Tuning a nanobody against a GLPGLI family protein

A phenylalanine stands out as the only aromatic residue in this binding site, keeping company with a methionine, several isoleucines and a scatter of lysines and aspartates. The target is a GLPGLI family protein from an uncultured Chryseobacterium sp., possibly just one domain of it, and the binder is a nanobody. Every structure and binding effect described here is inferred by computation, not observed in an experiment.

The target sequence: MKIVSAWFFIFIMLFIPAQNKAIMEVNYEIKMISDSLNRDKVNIYASTLLCNNVESVYSSREAQAFYKGNSKETIATSAGAIPKYPKSVGSVYKTKENVLVSLPVGKYIFTYEEPKLKWEILNEAKDIKGFKTRLVKTTTDTGDTYFAWFTNDITIPDGPFRFKGLSGLILEVYNKNKTIEIYATDIKKSAELIE

The starting nanobody: QVQLQQSGGGLVQAGGSLRLSCAASGRTDDILTLGWFRQAPGKEREFVGGILWLFNSTTYADSVRGRFTISRDDAKATVYLQMNSLKPEDTAVYYCATSDRMSFGNRPSEYDIWGQGTQVTVSS

Structure prediction before any mutation:
Amino acid sequence: MKIVSAWFFIFIMLFIPAQNKAIMEVNYEIKMISDSLNRDKVNIYASTLLCNNVESVYSSREAQAFYKGNSKETIATSAGAIPKYPKSVGSVYKTKENVLVSLPVGKYIFTYEEPKLKWEILNEAKDIKGFKTRLVKTTTDTGDTYFAWFTNDITIPDGPFRFKGLSGLILEVYNKNKTIEIYATDIKKSAELIE
Amino acid sequence: QVQLQQSGGGLVQAGGSLRLSCAASGRTDDILTLGWFRQAPGKEREFVGGILWLFNSTTYADSVRGRFTISRDDAKATVYLQMNSLKPEDTAVYYCATSDRMSFGNRPSEYDIWGQGTQVTVSS
């Protein structure tokens, strides 16, 4: 397990207290098809990325609303379970160095670092909501292939879930058979804390 | 509130150039997008181009791409529309408008604050 938290926290405290604040909120719609042979069954979810140039947090609005209404928190550690919970559950947190995923497992939260994605730039471009975008591809550590459209019109290297690390904002993501599709639906100003 | 003050414009012969200015004042930290629109007599306002405030990224309507350029002077909170190779069909009242959303929307309803308008007349 890669341990960077102490150095990273010192770096944040020394330079920019305001780096914990978002400058932008990106709302995404996620379409999931549970049966690739029957594409009539579409599940639609909403999610939000709160980001600045350095950090971000990505989560569903339903999960955020649920855990904000529940004061009980539990943190699982290597020494055993401690009934304390971090700021949000079911979220993806990006630092400059790492992408961390927090998943609820019962009353505990399992936190792990995602491997960085390697992106291949493809020779395709299109306009999405007036933004100039480029097509990219990645194959994850589990062998899954995803495609993304990103824009350098917004030079924040971020996107939904673990899909990050390009020179600009990801506006669309889909897997090879399009059973998972993610679209940016709205981009607006934010001053909320990234926590 | 954001306030927009426009300047520039006037009469020019076809093939000529003009530069329009749009000076923003007040709560300019609320601006994410500035758009330029134009309205010819008897027509609806049409999108000309836009700029993302924080990133200086620009987009243009096809009818003006390659002839018009949008730029920003960060020190003055002012956006410019440089219009080159002007044609008689560019004759219109030009408006700047701002939005607090990061979007190159091409509909006037997507913009909240509008400048007063500046007449541009291109004679043949």

Residues are numbered sequentially along each chain, without an antibody numbering scheme. Each mutant is built on the best design so far, called the template, and compared with it.

1. L52F enlarges the binder's Leu52, a CDR2 residue that rests against target Phe131 and Asp153. The mutant is a poorer predicted binder, and the template stays. No reliable pose emerges, so we can only guess that the rigid ring fits this space less well than leucine.

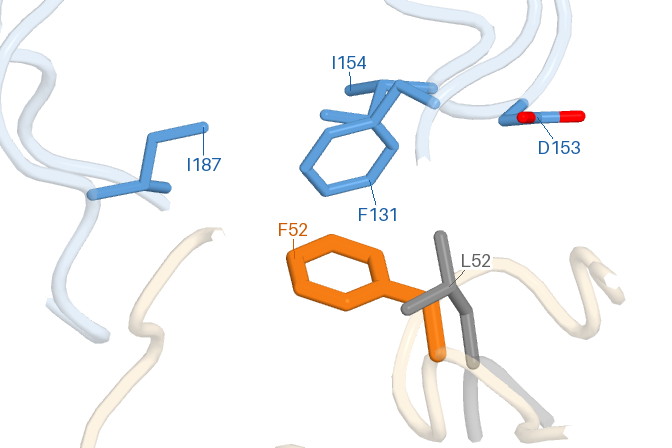
L52F beside target Phe131, Asp153, Ile154 and Ile187, with the old side chain in gray, the new one in orange and target residues in blue. Dashes in these pictures mark polar contacts in a single prediction; some don't hold up in repeat predictions, and the text doesn't count them.

2. T59S removes a methyl group from CDR2's Thr59, which only grazes target Gly130. The calculation favors this mutant, and it becomes the template. Serine grazes Gly130 just as threonine did, so the contacts do not explain the gain.

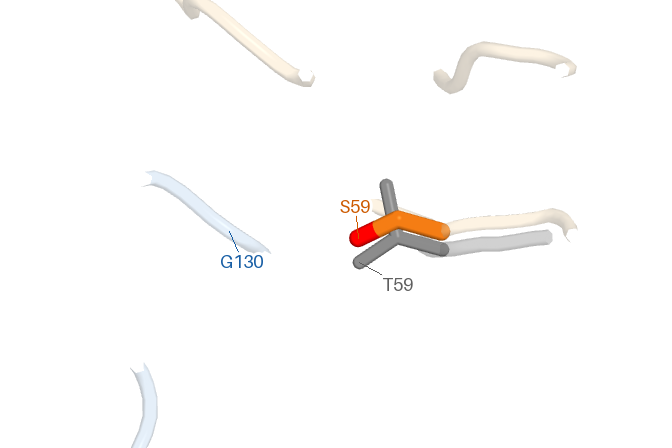
T59S shown with target Gly130.

3. S57P replaces Ser57 in CDR2, which lies against target Asp153 and hydrogen bonds to its backbone. By the model, this mutant is far less likely to bind, and it is dropped. It has no dependable pose. Proline lacks a hydroxyl and constrains the backbone, either of which could upset the contact with Asp153.

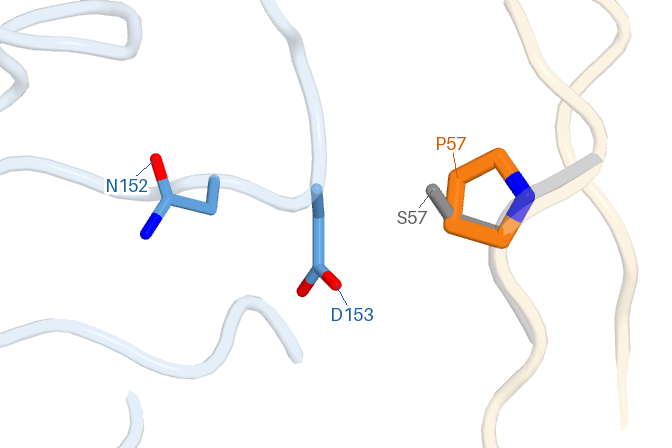
S57P, laid onto the template's pose, near target Asp153 and Asn152.

4. M102I changes Met102 in CDR3, which nestles among target Met24, Ile154 and Ile187 and makes a backbone-to-backbone hydrogen bond with Ile187. The result is a far better predicted binder and the new template. Isoleucine keeps these contacts and adds target Lys188, while binder Phe104 now reaches Asp153. The gain comes even though binder Asp30 loses its salt bridge to Lys189, Leu32 leaves Lys188 and Leu52 leaves Asp153. Being branched and less flexible, isoleucine probably fills the hydrophobic patch well while steadying the backbone pairing.

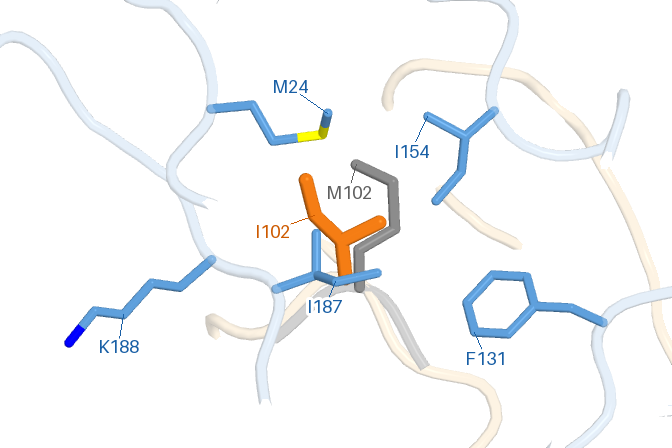
M102I among target Met24, Phe131, Ile154, Ile187 and Lys188.

5. L32A trims Leu32, a CDR1 residue leaning on target Lys189. The mutant is more likely to bind, by the model, and is carried forward. Alanine still meets Lys189, and new contacts appear around it: binder Ile31 makes a backbone hydrogen bond to Lys189, Leu54 settles against the same lysine, and Phe55 reaches target Met24. The smaller side chain may let both loops sit closer.

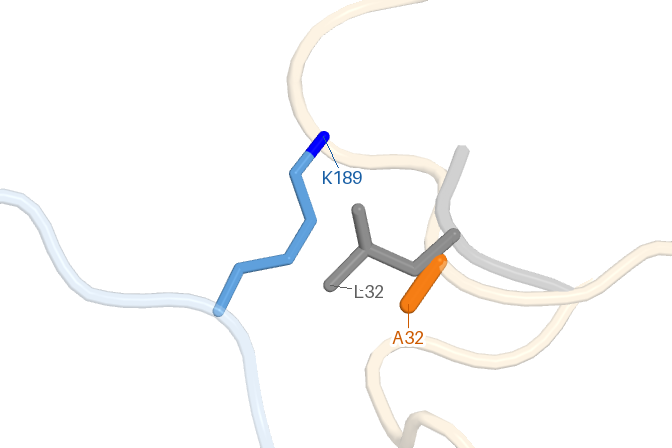
L32A shown with target Lys189.

6. L54S puts a small polar residue in place of CDR2's Leu54, which lies against target Lys189. Predicted binding hardly moves, and the template keeps its leucine. Serine only brushes Lys189, and binder Phe55 parts from Met24, suggesting that neither contact matters much.

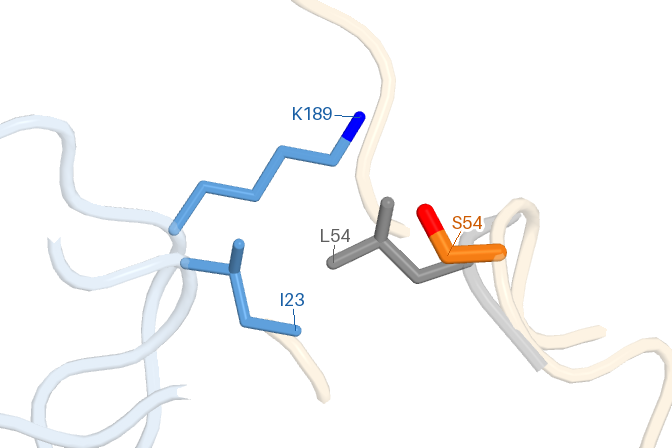
L54S near target Ile23 and Lys189.

7. S57Y swaps CDR2's Ser57, the hydrogen-bond partner of the target's Asp153 backbone, for tyrosine. It is strongly disfavored by the calculation, and serine stays. The model cannot place this mutant with confidence. Tyrosine has a hydroxyl, but at the far end of a bulky ring. Together with the proline result, this suggests that the spot needs a small residue with a donor close to the backbone.

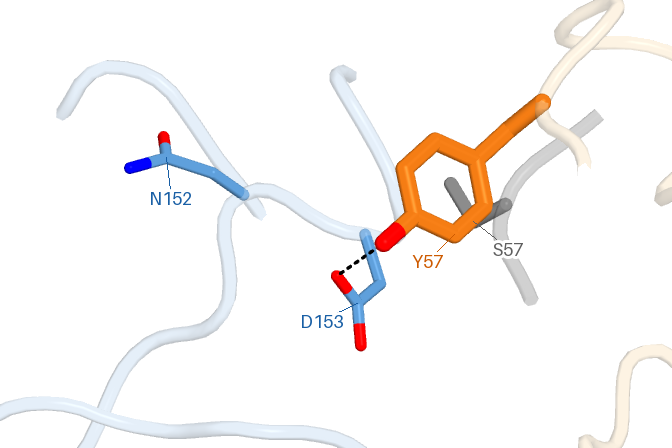
S57Y beside target Asn152 and Asp153.

8. D100Y exchanges an acid for an aromatic at Asp100 in CDR3, which is only marginally in contact with target Lys188 and Lys189. The calculation is indifferent, so the template is unchanged. Tyrosine is equally peripheral, although neighboring Arg101 no longer lies snugly against target Asp186 and Lys188. The aspartate apparently gains little from having lysines nearby.

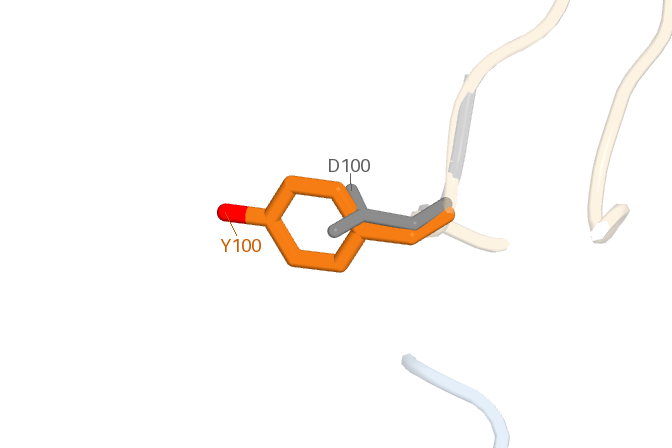
D100Y, with no target residue close enough to be drawn.

9. D29E lengthens Asp29 in CDR1, whose backbone hydrogen bonds to target Lys189. The mutant is neither a better nor a poorer predicted binder, and it is not kept. Glutamate makes the same bond, as one might expect when the main chain does the work.

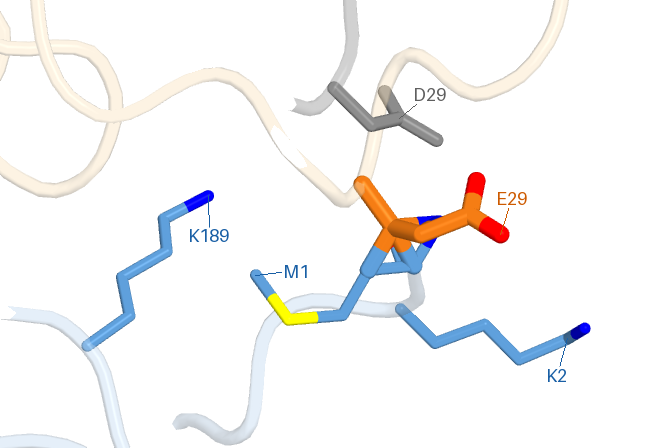
D29E with target Met1, Lys2 and Lys189.

10. F104A strips the ring from Phe104 in CDR3, which covers target Gly130, Phe131 and Asp153. The mutant is a much poorer predicted binder and is set aside. Alanine makes no stable contact with the target. Binder Ser59 loses a hydrogen bond that it makes to the Gly130 backbone in the current template, and Arg101 loses its close fit against Asp186 and Lys188. Binder Ser103 picks up hydrogen bonds to Asp186 and Ile187, but these do not appear to make up for the missing ring.

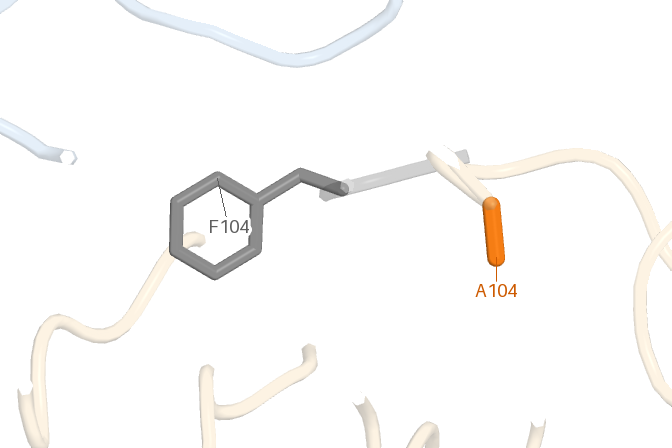
F104A, with the template laid onto the mutant's pose and no target residue close enough to be drawn.

11. R101K alters Arg101 in CDR3, which forms a salt bridge with target Asp186 and lies against both that residue and the like-charged Lys188. By the model, binding is about as likely as before, and arginine remains. Lysine gives up the close fit against Lys188 but preserves the charge pattern, including the salt bridge and the nearby repulsion.

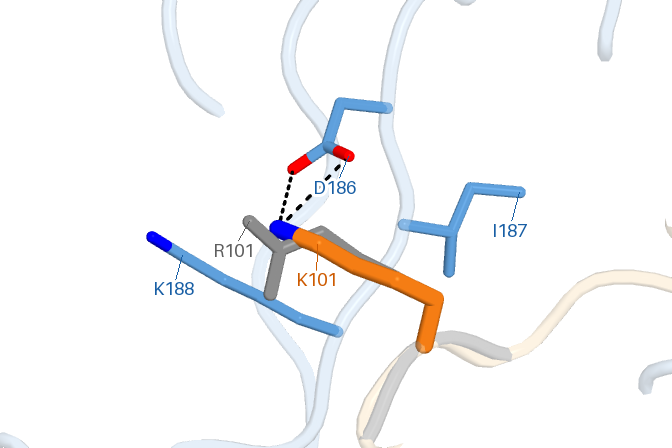
R101K facing target Asp186, Ile187 and Lys188.

12. R101N makes the same position short and neutral, replacing the arginine that pairs with target Asp186 and sits by Lys188. The calculation finds little to choose between mutant and template, so the template stands. Asparagine only skims Asp186, Ile187 and Lys188. Losing the salt bridge may be offset by relief from the repulsion, or both effects may be small.

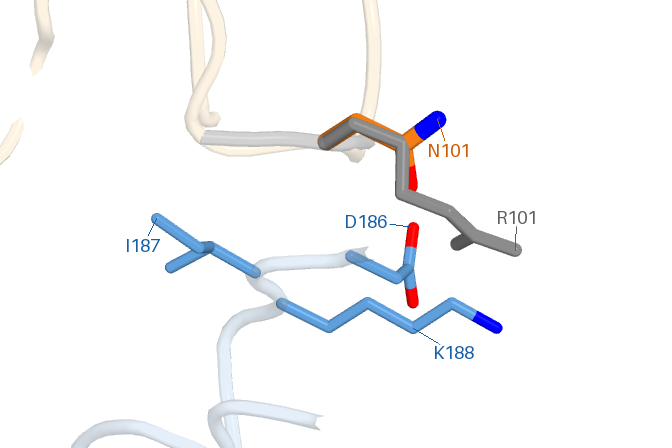
R101N alongside target Asp186, Ile187 and Lys188.

13. R101F sets an aromatic ring where Arg101 meets target Asp186 and Lys188. Predicted binding stays roughly level, and the mutation is not adopted. Phenylalanine lies against both residues without a salt bridge, another sign that charge here brings little net benefit.

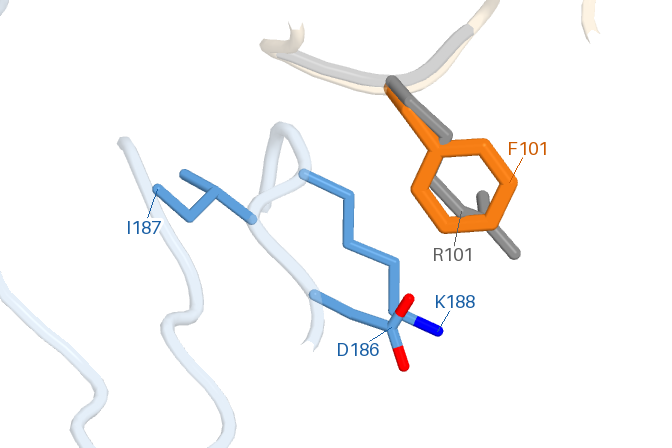
R101F next to target Asp186, Ile187 and Lys188.

14. F104P substitutes proline for Phe104, the CDR3 ring resting on target Gly130, Phe131 and Asp153. The model makes this mutant much less likely to bind, and phenylalanine is retained. Proline still meets Gly130 and Phe131 but falls short of Asp153. As with alanine, the Ser59 hydrogen bond and the close fit of Arg101 are lost. A small nonpolar ring seems unable to replace a broad aromatic one.

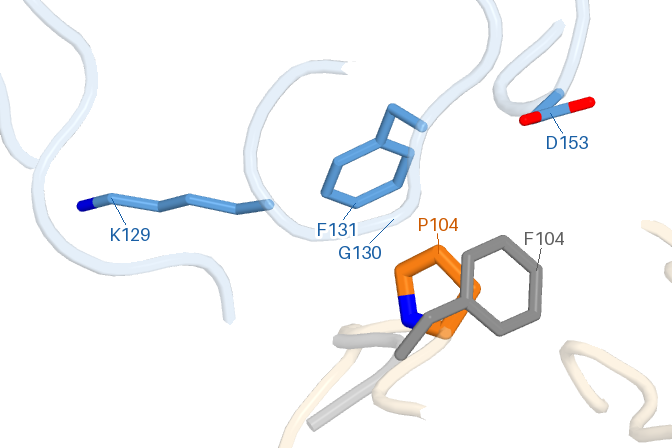
F104P with target Lys129, Gly130, Phe131 and Asp153.

15. F104N offers a polar amide in place of Phe104's ring against target Gly130, Phe131 and Asp153. The calculation disfavors it heavily, leaving the template as it was. Asparagine touches Gly130 and Phe131 and even hydrogen bonds to the Gly130 backbone. However, the Asp153 contact goes, along with binder Thr58's backbone bond to Lys132, Ser59's bond to Gly130 and Arg101's fit against Lys188. All three replacements disturb CDR2, so the phenylalanine probably helps seat that loop as well as its own.

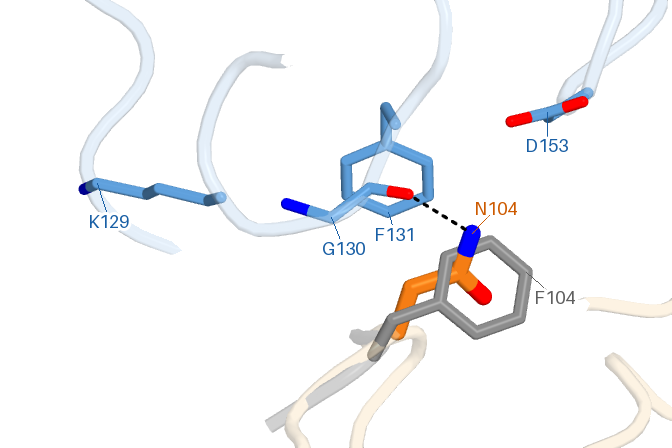
F104N near target Lys129, Gly130, Phe131 and Asp153.

16. R101L puts an aliphatic side chain in place of Arg101, the partner of target Asp186 and neighbor of Lys188. The mutant is an equally good predicted binder, or nearly so, and does not displace the template. Leucine makes only glancing contact with Ile187 and Lys188. With basic, polar, aromatic and aliphatic residues all faring alike, this position appears permissive.

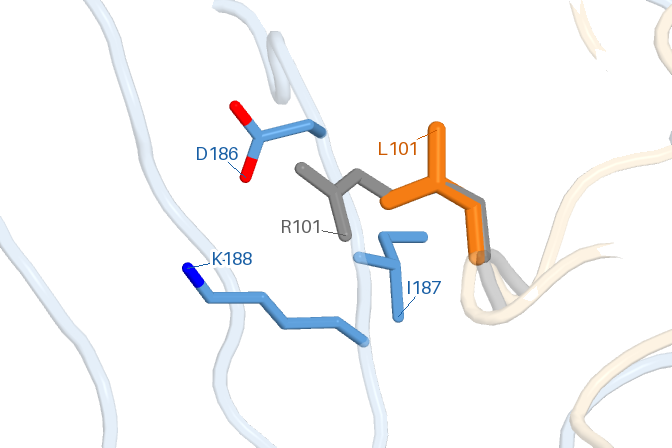
R101L beside target Asp186, Ile187 and Lys188.

The best design overall carries L32A/T59S/M102I. It is a far better predicted binder than the starting nanobody, and its interface is modelled with confidence.

Its sequence: QVQLQQSGGGLVQAGGSLRLSCAASGRTDDIATLGWFRQAPGKEREFVGGILWLFNSTSYADSVRGRFTISRDDAKATVYLQMNSLKPEDTAVYYCATSDRISFGNRPSEYDIWGQGTQVTVSS

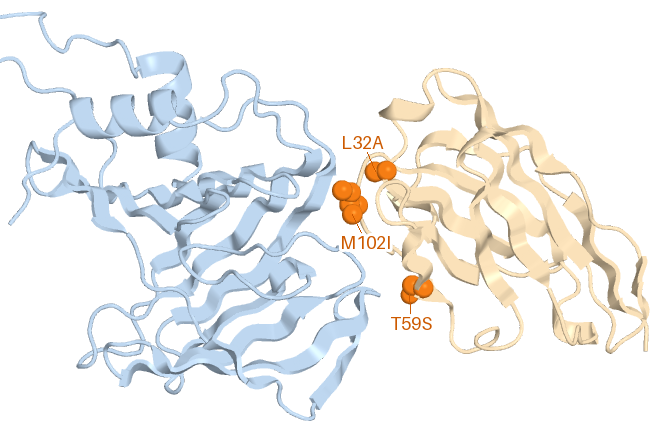
The final complex, with the target in pale blue, the nanobody in pale orange and the side chains that differ from the start as orange spheres.

What does this target want from a binder? The predictions favor two hydrophobic anchors in CDR3: isoleucine at 102, against target Met24, Ile154 and Ile187, and phenylalanine at 104, across Gly130, Phe131 and Asp153. In CDR2 they favor a small serine at 57, bonded to the Asp153 backbone, and serine over threonine at 59, beside Gly130. In CDR1 they prefer alanine to leucine at 32, where binder backbone groups meet Lys189. Binder Phe55 also lies on the hydrophobic patch, though it was never varied.

The predictions argue against a smaller or polar residue at 104, proline or tyrosine at 57, and phenylalanine at 52. Positions 29, 54, 100 and 101 tolerate the changes tried. Despite the charges around this site, the modelled interface seems to depend more on well-fitted nonpolar side chains and hydrogen bonds involving the backbone than on salt bridges.